# Fitting a nanobody to the PB1 domain of IAA10

The nanobody covers a mixed surface on the PB1 domain of Arabidopsis thaliana auxin-responsive protein IAA10: an acidic turn, an exposed strand edge, and a hydrophobic patch where a loop runs into a helix.

Target sequence: SMLVKVTMDGVIIGRKVDLNALDSYAALEKTLDLMFFQIPSPVTRSNTQGYKTIKETCTSKLLDGSSEYIITYQDKDGDWMLVGDVPWQMFLGSVTRLRIMKT

Starting nanobody: QVQLVESGGGLVQPGGSLRLSCAASGFSFSSSSVGWMGWFRQAPGQGLEAVAAIWRSGGTTYYADSVKGRFTISRDNSKNTLYLQMNSLRAEDTAVYYCAAKLPVPYGRSGRSGYWGQGTLVTVSS

Co-folded model of the target and the binder:
Amino acid sequence: SMLVKVTMDGVIIGRKVDLNALDSYAALEKTLDLMFFQIPSPVTRSNTQGYKTIKETCTSKLLDGSSEYIITYQDKDGDWMLVGDVPWQMFLGSVTRLRIMKT
Amino acid sequence: QVQLVESGGGLVQPGGSLRLSCAASGFSFSSSSVGWMGWFRQAPGQGLEAVAAIWRSGGTTYYADSVKGRFTISRDNSKNTLYLQMNSLRAEDTAVYYCAAKLPVPYGRSGRSGYWGQGTLVTVSS
């Protein structure tokens, strides 16, 4: 596995993502969007009838084309670079951290 | 202000060698204004293909599978110049080769920033 710390501007607590579990930039963007922007709708039922419903109500700030956030990564030299500018395997060889950066 | 100027292209027979050079001005390779530099190529009627890249520190390199073992990227910081040594050239290596430099994302900016040279033609033909 390749666990990489992810932070987002304005959010104090970072998270980790396993880049080896992903095979593309599209998968990475979807994972980060769910991780930081998905607001699960809590539907609580305490019983066997299956009234529990997990609703995915997402306002995707990474995938909506708004350009409000961009995904950047820190390379081995400490420079922040834009995710998506290089082939995936080249990215995997250089990434040390991820940052969801407010523009 | 920032310029990248390629040279060293030309006509070469299959199996031959060429060395491309990319002279950079307006920045230094050791500065934080560049994240990586590399070579891209575009064959007639084809899209742009990443060939090789080297990160600012010089310790990390990338090569496309089609050129691995035959091409070597390098740089000379004292001359502010990036090189691509191309050995065992094949007809399918015929392309316009472009030098590119990618900048780190500056604070407060979105989007992608980079510089490209004008290209140098490499023709591999008998």

All structures and binding outcomes here come from computational prediction, not measurement. Numbering runs sequentially along each chain, without an antibody scheme.

At the start, binder Arg56 and Ser57 in CDR2 hydrogen-bond to target Asp77, while binder Val105 in CDR3 pairs backbones with target Trp80. Several binder aromatics gather around target Met90. Each step modifies the template, meaning the best design so far.

## Step 1: tryptophan 36 to serine, lysine 102 to tryptophan

Together these swaps are predicted to be advantageous. In CDR1, Ser36 gives up the old ring's packing against target Val86 and Met90. In CDR3, where lysine lay only against target Asp85, Trp102 also covers both those residues and hydrogen-bonds to the Asp85 backbone. One ring seems to take over from another, though this step cannot divide the credit. Both swaps enter the template.

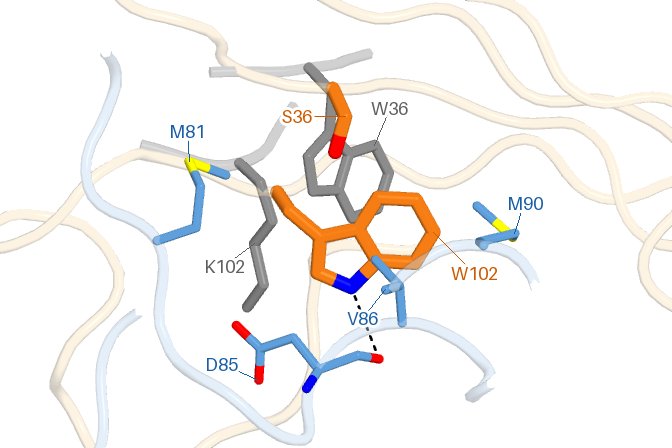
Tryptophan 36 to serine and lysine 102 to tryptophan, old side chains gray and new orange, with target Met81, Asp85, Val86 and Met90 in blue. Each close-up shows one of several predicted models, with close polar atoms joined by dashes; the text goes by what most predictions agree on, which may be fewer bonds.

## Step 2: glycine 59 to arginine

Arginine at this CDR2 position is predicted to be tolerated, without benefit. Glycine has no lasting contact, whereas Arg59 hydrogen-bonds to the backbone of target Lys76 and forms a salt bridge with target Asp77. The cost of ordering and desolvating a long side chain may cancel the gain. The template stays.

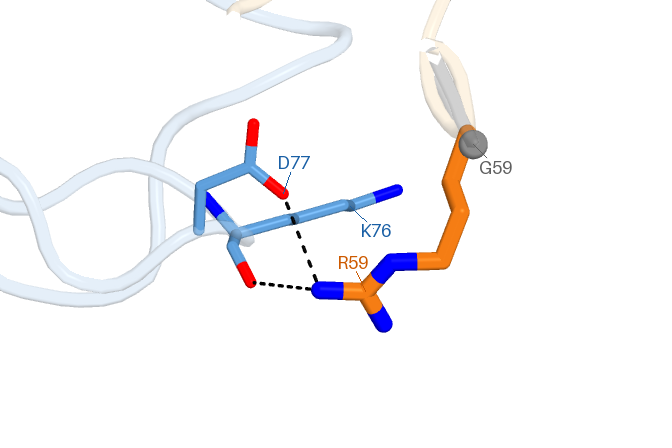
Glycine 59 to arginine, with target Lys76 and Asp77.

## Step 3: tryptophan 102 to lysine

Restoring lysine is predicted to weaken binding. Lys102 keeps the packing and backbone hydrogen bond at target Asp85 but loses target Val86 and Met90, and CDR2 sheds hydrogen bonds to target Asp77. With Ser36 held constant, this suggests that a broad nonpolar ring serves better here than a positive charge. Trp102 remains.

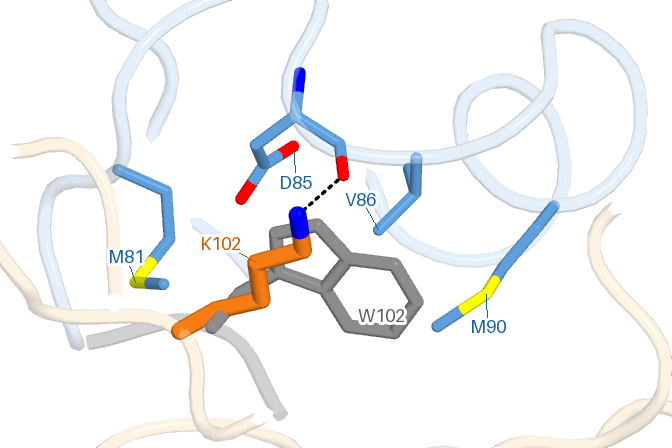
Tryptophan 102 to lysine, beside target Met81, Asp85, Val86 and Met90.

## Step 4: valine 105 to methionine

With methionine here, the modelled interface deteriorates sharply. Val105 pairs its backbone with target Trp80 and rests against that strand through Leu82. The variant cannot be placed reliably, so its contacts are unknown. A compact, beta-branched residue plausibly supports strand pairing better than a long, flexible one. Valine stays.

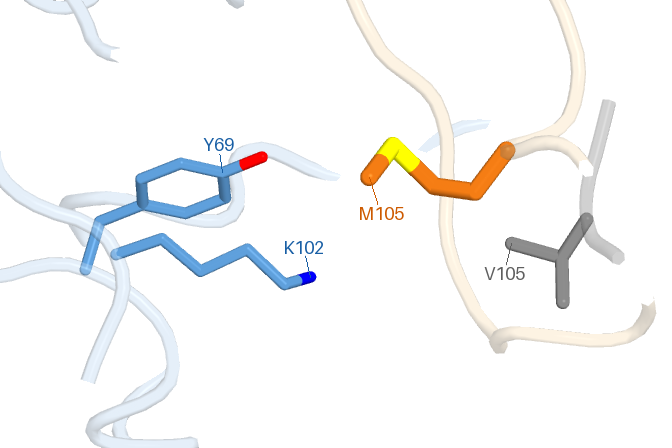
Valine 105 to methionine, with the old binder laid onto the new pose and target Tyr69 and Lys102 drawn.

## Step 5: tryptophan 55 to glycine

Removing this CDR2 side chain is predicted to be helpful. Trp55 lies against target Asp75, Met90 and Ser94, while Gly55 only grazes target Asp77 and Met90. However, binder Thr60 now reaches target Ser94, and binder Tyr62 reaches target Gln89. Less bulk, or a freer backbone, may let CDR2 settle against the helix. Gly55 joins the template.

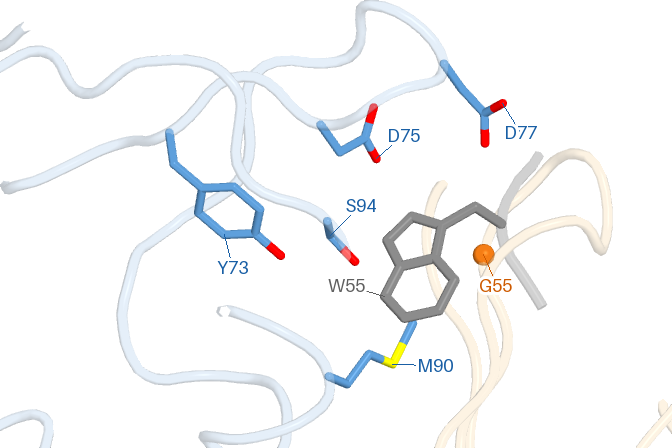
Tryptophan 55 to glycine, among target Tyr73, Asp75, Asp77, Met90 and Ser94.

## Step 6: glycine 55 to tyrosine, tryptophan 102 to lysine

This pair is predicted to be severely damaging, and it yields no trustworthy arrangement of the complex. It returns bulk to a position skimming target Asp77 and Met90, and removes the ring covering target Asp85 and Val86. Lysine is already unfavorable in step 3, so tyrosine's share is uncertain. Neither swap is kept.

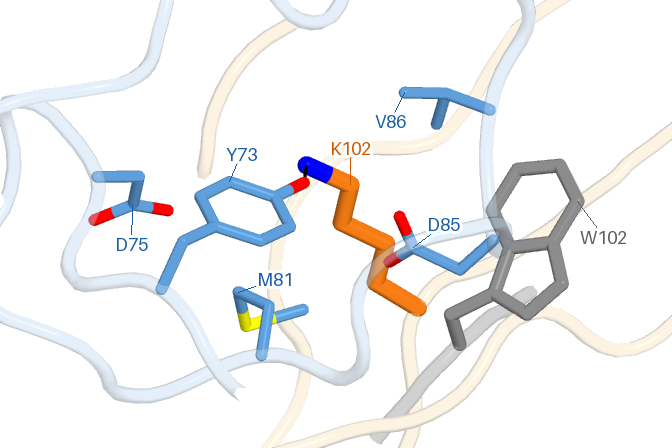
Tryptophan 102 to lysine, with target Tyr73, Asp75, Met81, Asp85 and Val86.

## Step 7: serine 57 to arginine, threonine 60 to asparagine

The modelled interface holds level after these swaps. Arg57 keeps serine's main-chain hydrogen bond to target Asp77 and adds a salt bridge. Asn60 sits against target Ser94, as threonine does, and adds a hydrogen bond. These extra polar contacts may do little more than replace bonds to water. The template is unchanged.

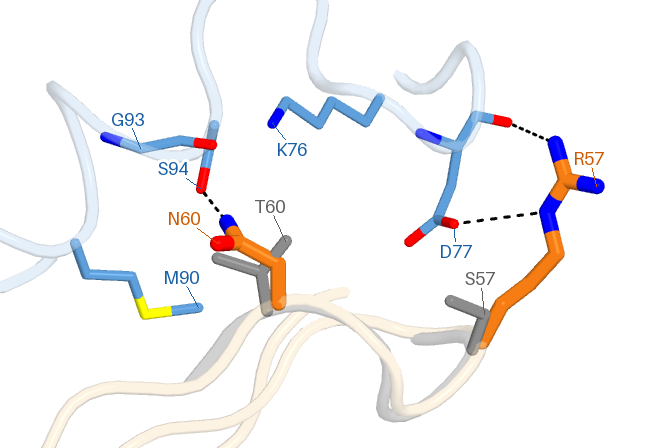
Serine 57 to arginine and threonine 60 to asparagine, with target Lys76, Asp77, Met90, Gly93 and Ser94.

## Step 8: glycine 59 to arginine, glycine 108 to isoleucine

The combination is predicted to strengthen binding. Neither glycine has a steady partner. Arg59 now lies along target Lys76 and hydrogen-bonds to its backbone, and binder Thr60 gains target Met90. Ile108 makes no lasting contact, although replacing glycine could stiffen CDR3. Arginine alone is neutral on the earlier template, so neither swap can claim the gain. Both are carried forward.

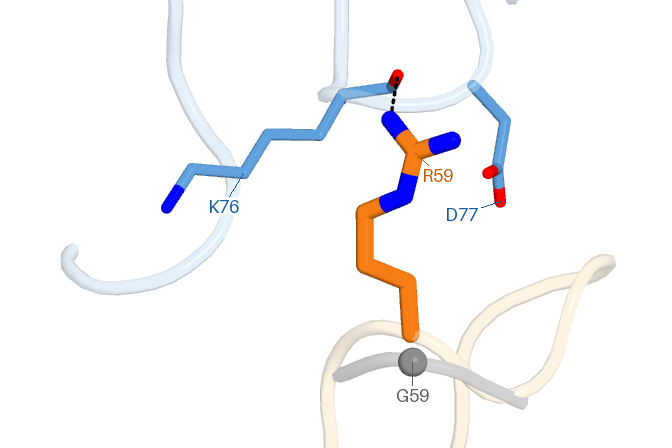
Glycine 59 to arginine, beside target Lys76 and Asp77.

## Step 9: threonine 61 to valine, tyrosine 62 to methionine

These swaps are predicted to be harmful, though with some doubt. Val61 brushes target Met90 as threonine does, and Met62 meets the same target residues as tyrosine: Pro87, Gln89 and Met90. Binder Arg59 loses its hydrogen bond to target Lys76, but otherwise the contacts explain little. The template stands.

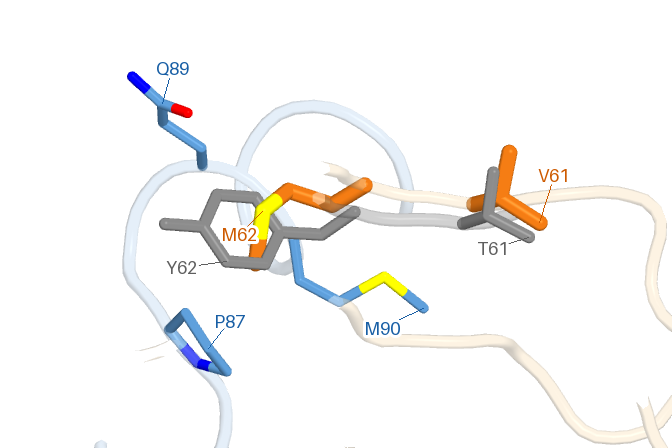
Threonine 61 to valine and tyrosine 62 to methionine, with target Pro87, Gln89 and Met90.

## Step 10: serine 57 to tyrosine, tryptophan 102 to tyrosine

With both tyrosines, the modelled interface deteriorates. Tyr57 keeps the main-chain hydrogen bond to target Asp77 but loses the one from serine's hydroxyl, and binder Arg56 lets go of that aspartate's backbone. Tyr102 still covers target Asp85 and Val86, adding a bond to the Asp85 backbone. Either the disturbed CDR2 network or the smaller ring could be responsible. Both are dropped.

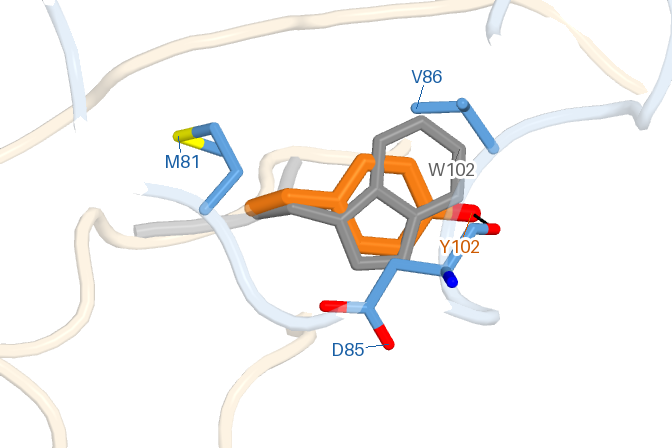
Tryptophan 102 to tyrosine, with target Met81, Asp85 and Val86.

## Step 11: tryptophan 102 to arginine

Arginine here is predicted to be damaging. Where tryptophan simply lies on target Asp85 and Val86, Arg102 forms a salt bridge with Asp85, hydrogen-bonds to target Tyr73 and the Leu82 backbone, and touches target Met81 and Val86. Meanwhile, binder Thr60 leaves the helix and binder Arg59 loses its hydrogen bond. Accommodating a charge in this partly hydrophobic site may cost more than the new bonds return. Trp102 stays.

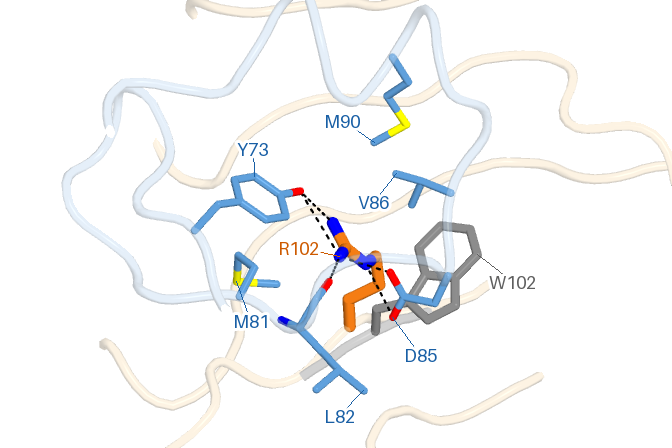
Tryptophan 102 to arginine, among target Tyr73, Met81, Leu82, Asp85, Val86 and Met90.

## Step 12: phenylalanine 29 to leucine

This CDR1 swap is predicted to be harmless. Neither side chain engages the target steadily, which probably explains the indifference, although binder Thr60 slips off target Met90. The template keeps phenylalanine.

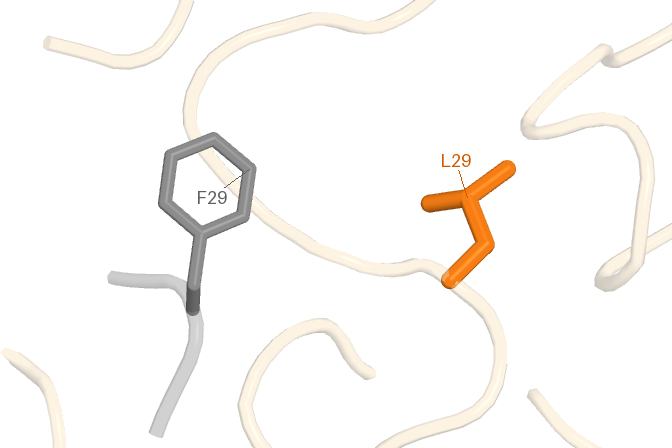
Phenylalanine 29 to leucine, with the old binder laid onto the new pose and no target residue near enough to draw.

## Step 13: serine 36 to tryptophan, arginine 59 to aspartate

Together these changes are predicted to weaken binding. Ser36 hardly reaches the target, whereas Trp36 hydrogen-bonds to target Asp75 and presses on target Met81, Met90 and Ser94. Binder Thr60 loses the latter two. Asp59 gives up arginine's hold on target Lys76 and puts negative charge near target Asp77. Repulsion, crowding or both could be at work, and neither swap is kept.

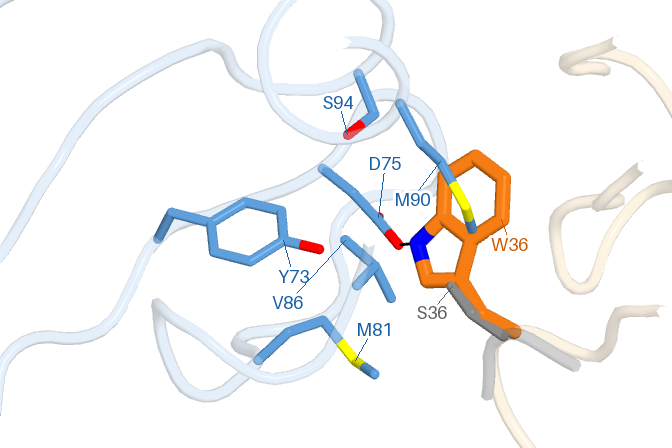
Serine 36 to tryptophan, among target Tyr73, Asp75, Met81, Val86, Met90 and Ser94.

## Step 14: serine 57 to histidine, threonine 61 to phenylalanine

The pair is predicted to be tolerated, with no net gain. Thr61 only grazes target Met90, while Phe61 spreads over target Met90, Gly93 and Ser94. His57 still hydrogen-bonds to target Asp77, but its main-chain bond disappears, as do bonds from binder Arg56 and Arg59 to the target backbone. Gains on the helix may offset losses at the turn. The template stays.

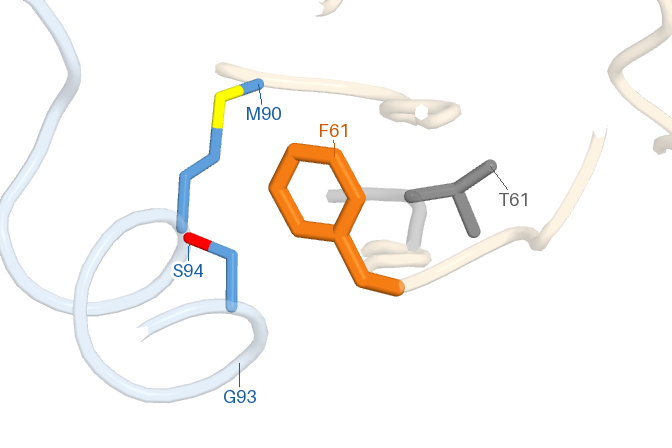
Threonine 61 to phenylalanine, with target Met90, Gly93 and Ser94.

## Step 15: arginine 59 to tyrosine

Tyrosine leaves the modelled interface about as good as before. It loses arginine's packing and hydrogen bond at target Lys76, merely brushing that residue and target Asp77. Arginine's contacts therefore look dispensable, which hints that Ile108 matters in step 8. The template retains Arg59.

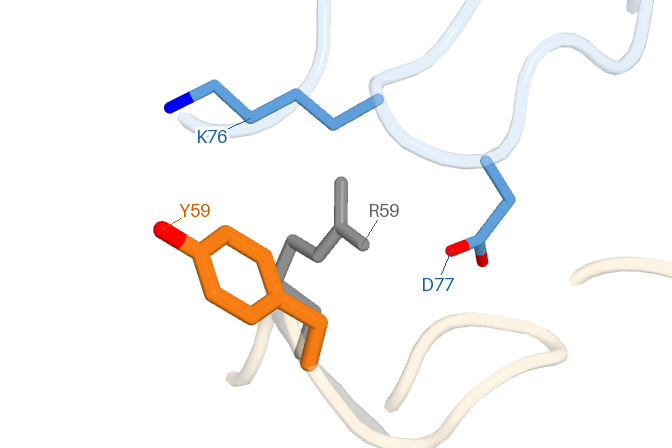
Arginine 59 to tyrosine, with target Lys76 and Asp77.

## The resulting design and what the target wants

The best design is the template from step 8, predicted to bind far better than the start. It carries Ser36, Gly55, Arg59, Trp102 and Ile108.

Final nanobody: QVQLVESGGGLVQPGGSLRLSCAASGFSFSSSSVGSMGWFRQAPGQGLEAVAAIGRSGRTTYYADSVKGRFTISRDNSKNTLYLQMNSLRAEDTAVYYCAAWLPVPYIRSGRSGYWGQGTLVTVSS

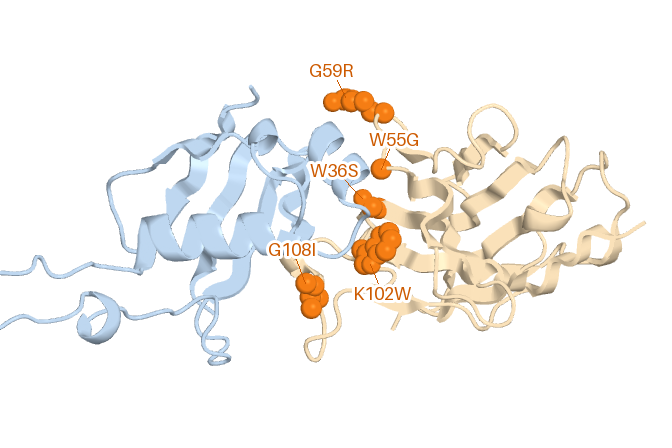
The whole final complex, target pale blue and binder pale orange, with side chains that differ from the start as orange spheres.

In CDR3, the predictions favor a large uncharged ring, Trp102, over target Asp85 and Val86. They also favor compact Val105 pairing with target Trp80, while binder Pro104 rests on target Asp79 and Met81. In CDR2, Arg56 supplies positive charge for target Asp79 and joins small, polar Ser57 in hydrogen-bonding to target Asp77. Glycine is preferred to tryptophan at binder position 55, apparently leaving room for binder Thr60 and Tyr62 to pack along the helix around target Met90.

On the binder, the predictions argue against lysine or arginine at 102 and methionine at 105. Paired swaps raise weaker cautions about aspartate at 59, tyrosine at 57 and renewed bulk at 36. Positions 29 and 59 allow some variation. Although this surface is acidic, added salt bridges bring no predicted gain by themselves, and the favored designs preserve both the hydrophobic fit and the backbone hydrogen bonds at the turn and strand edge.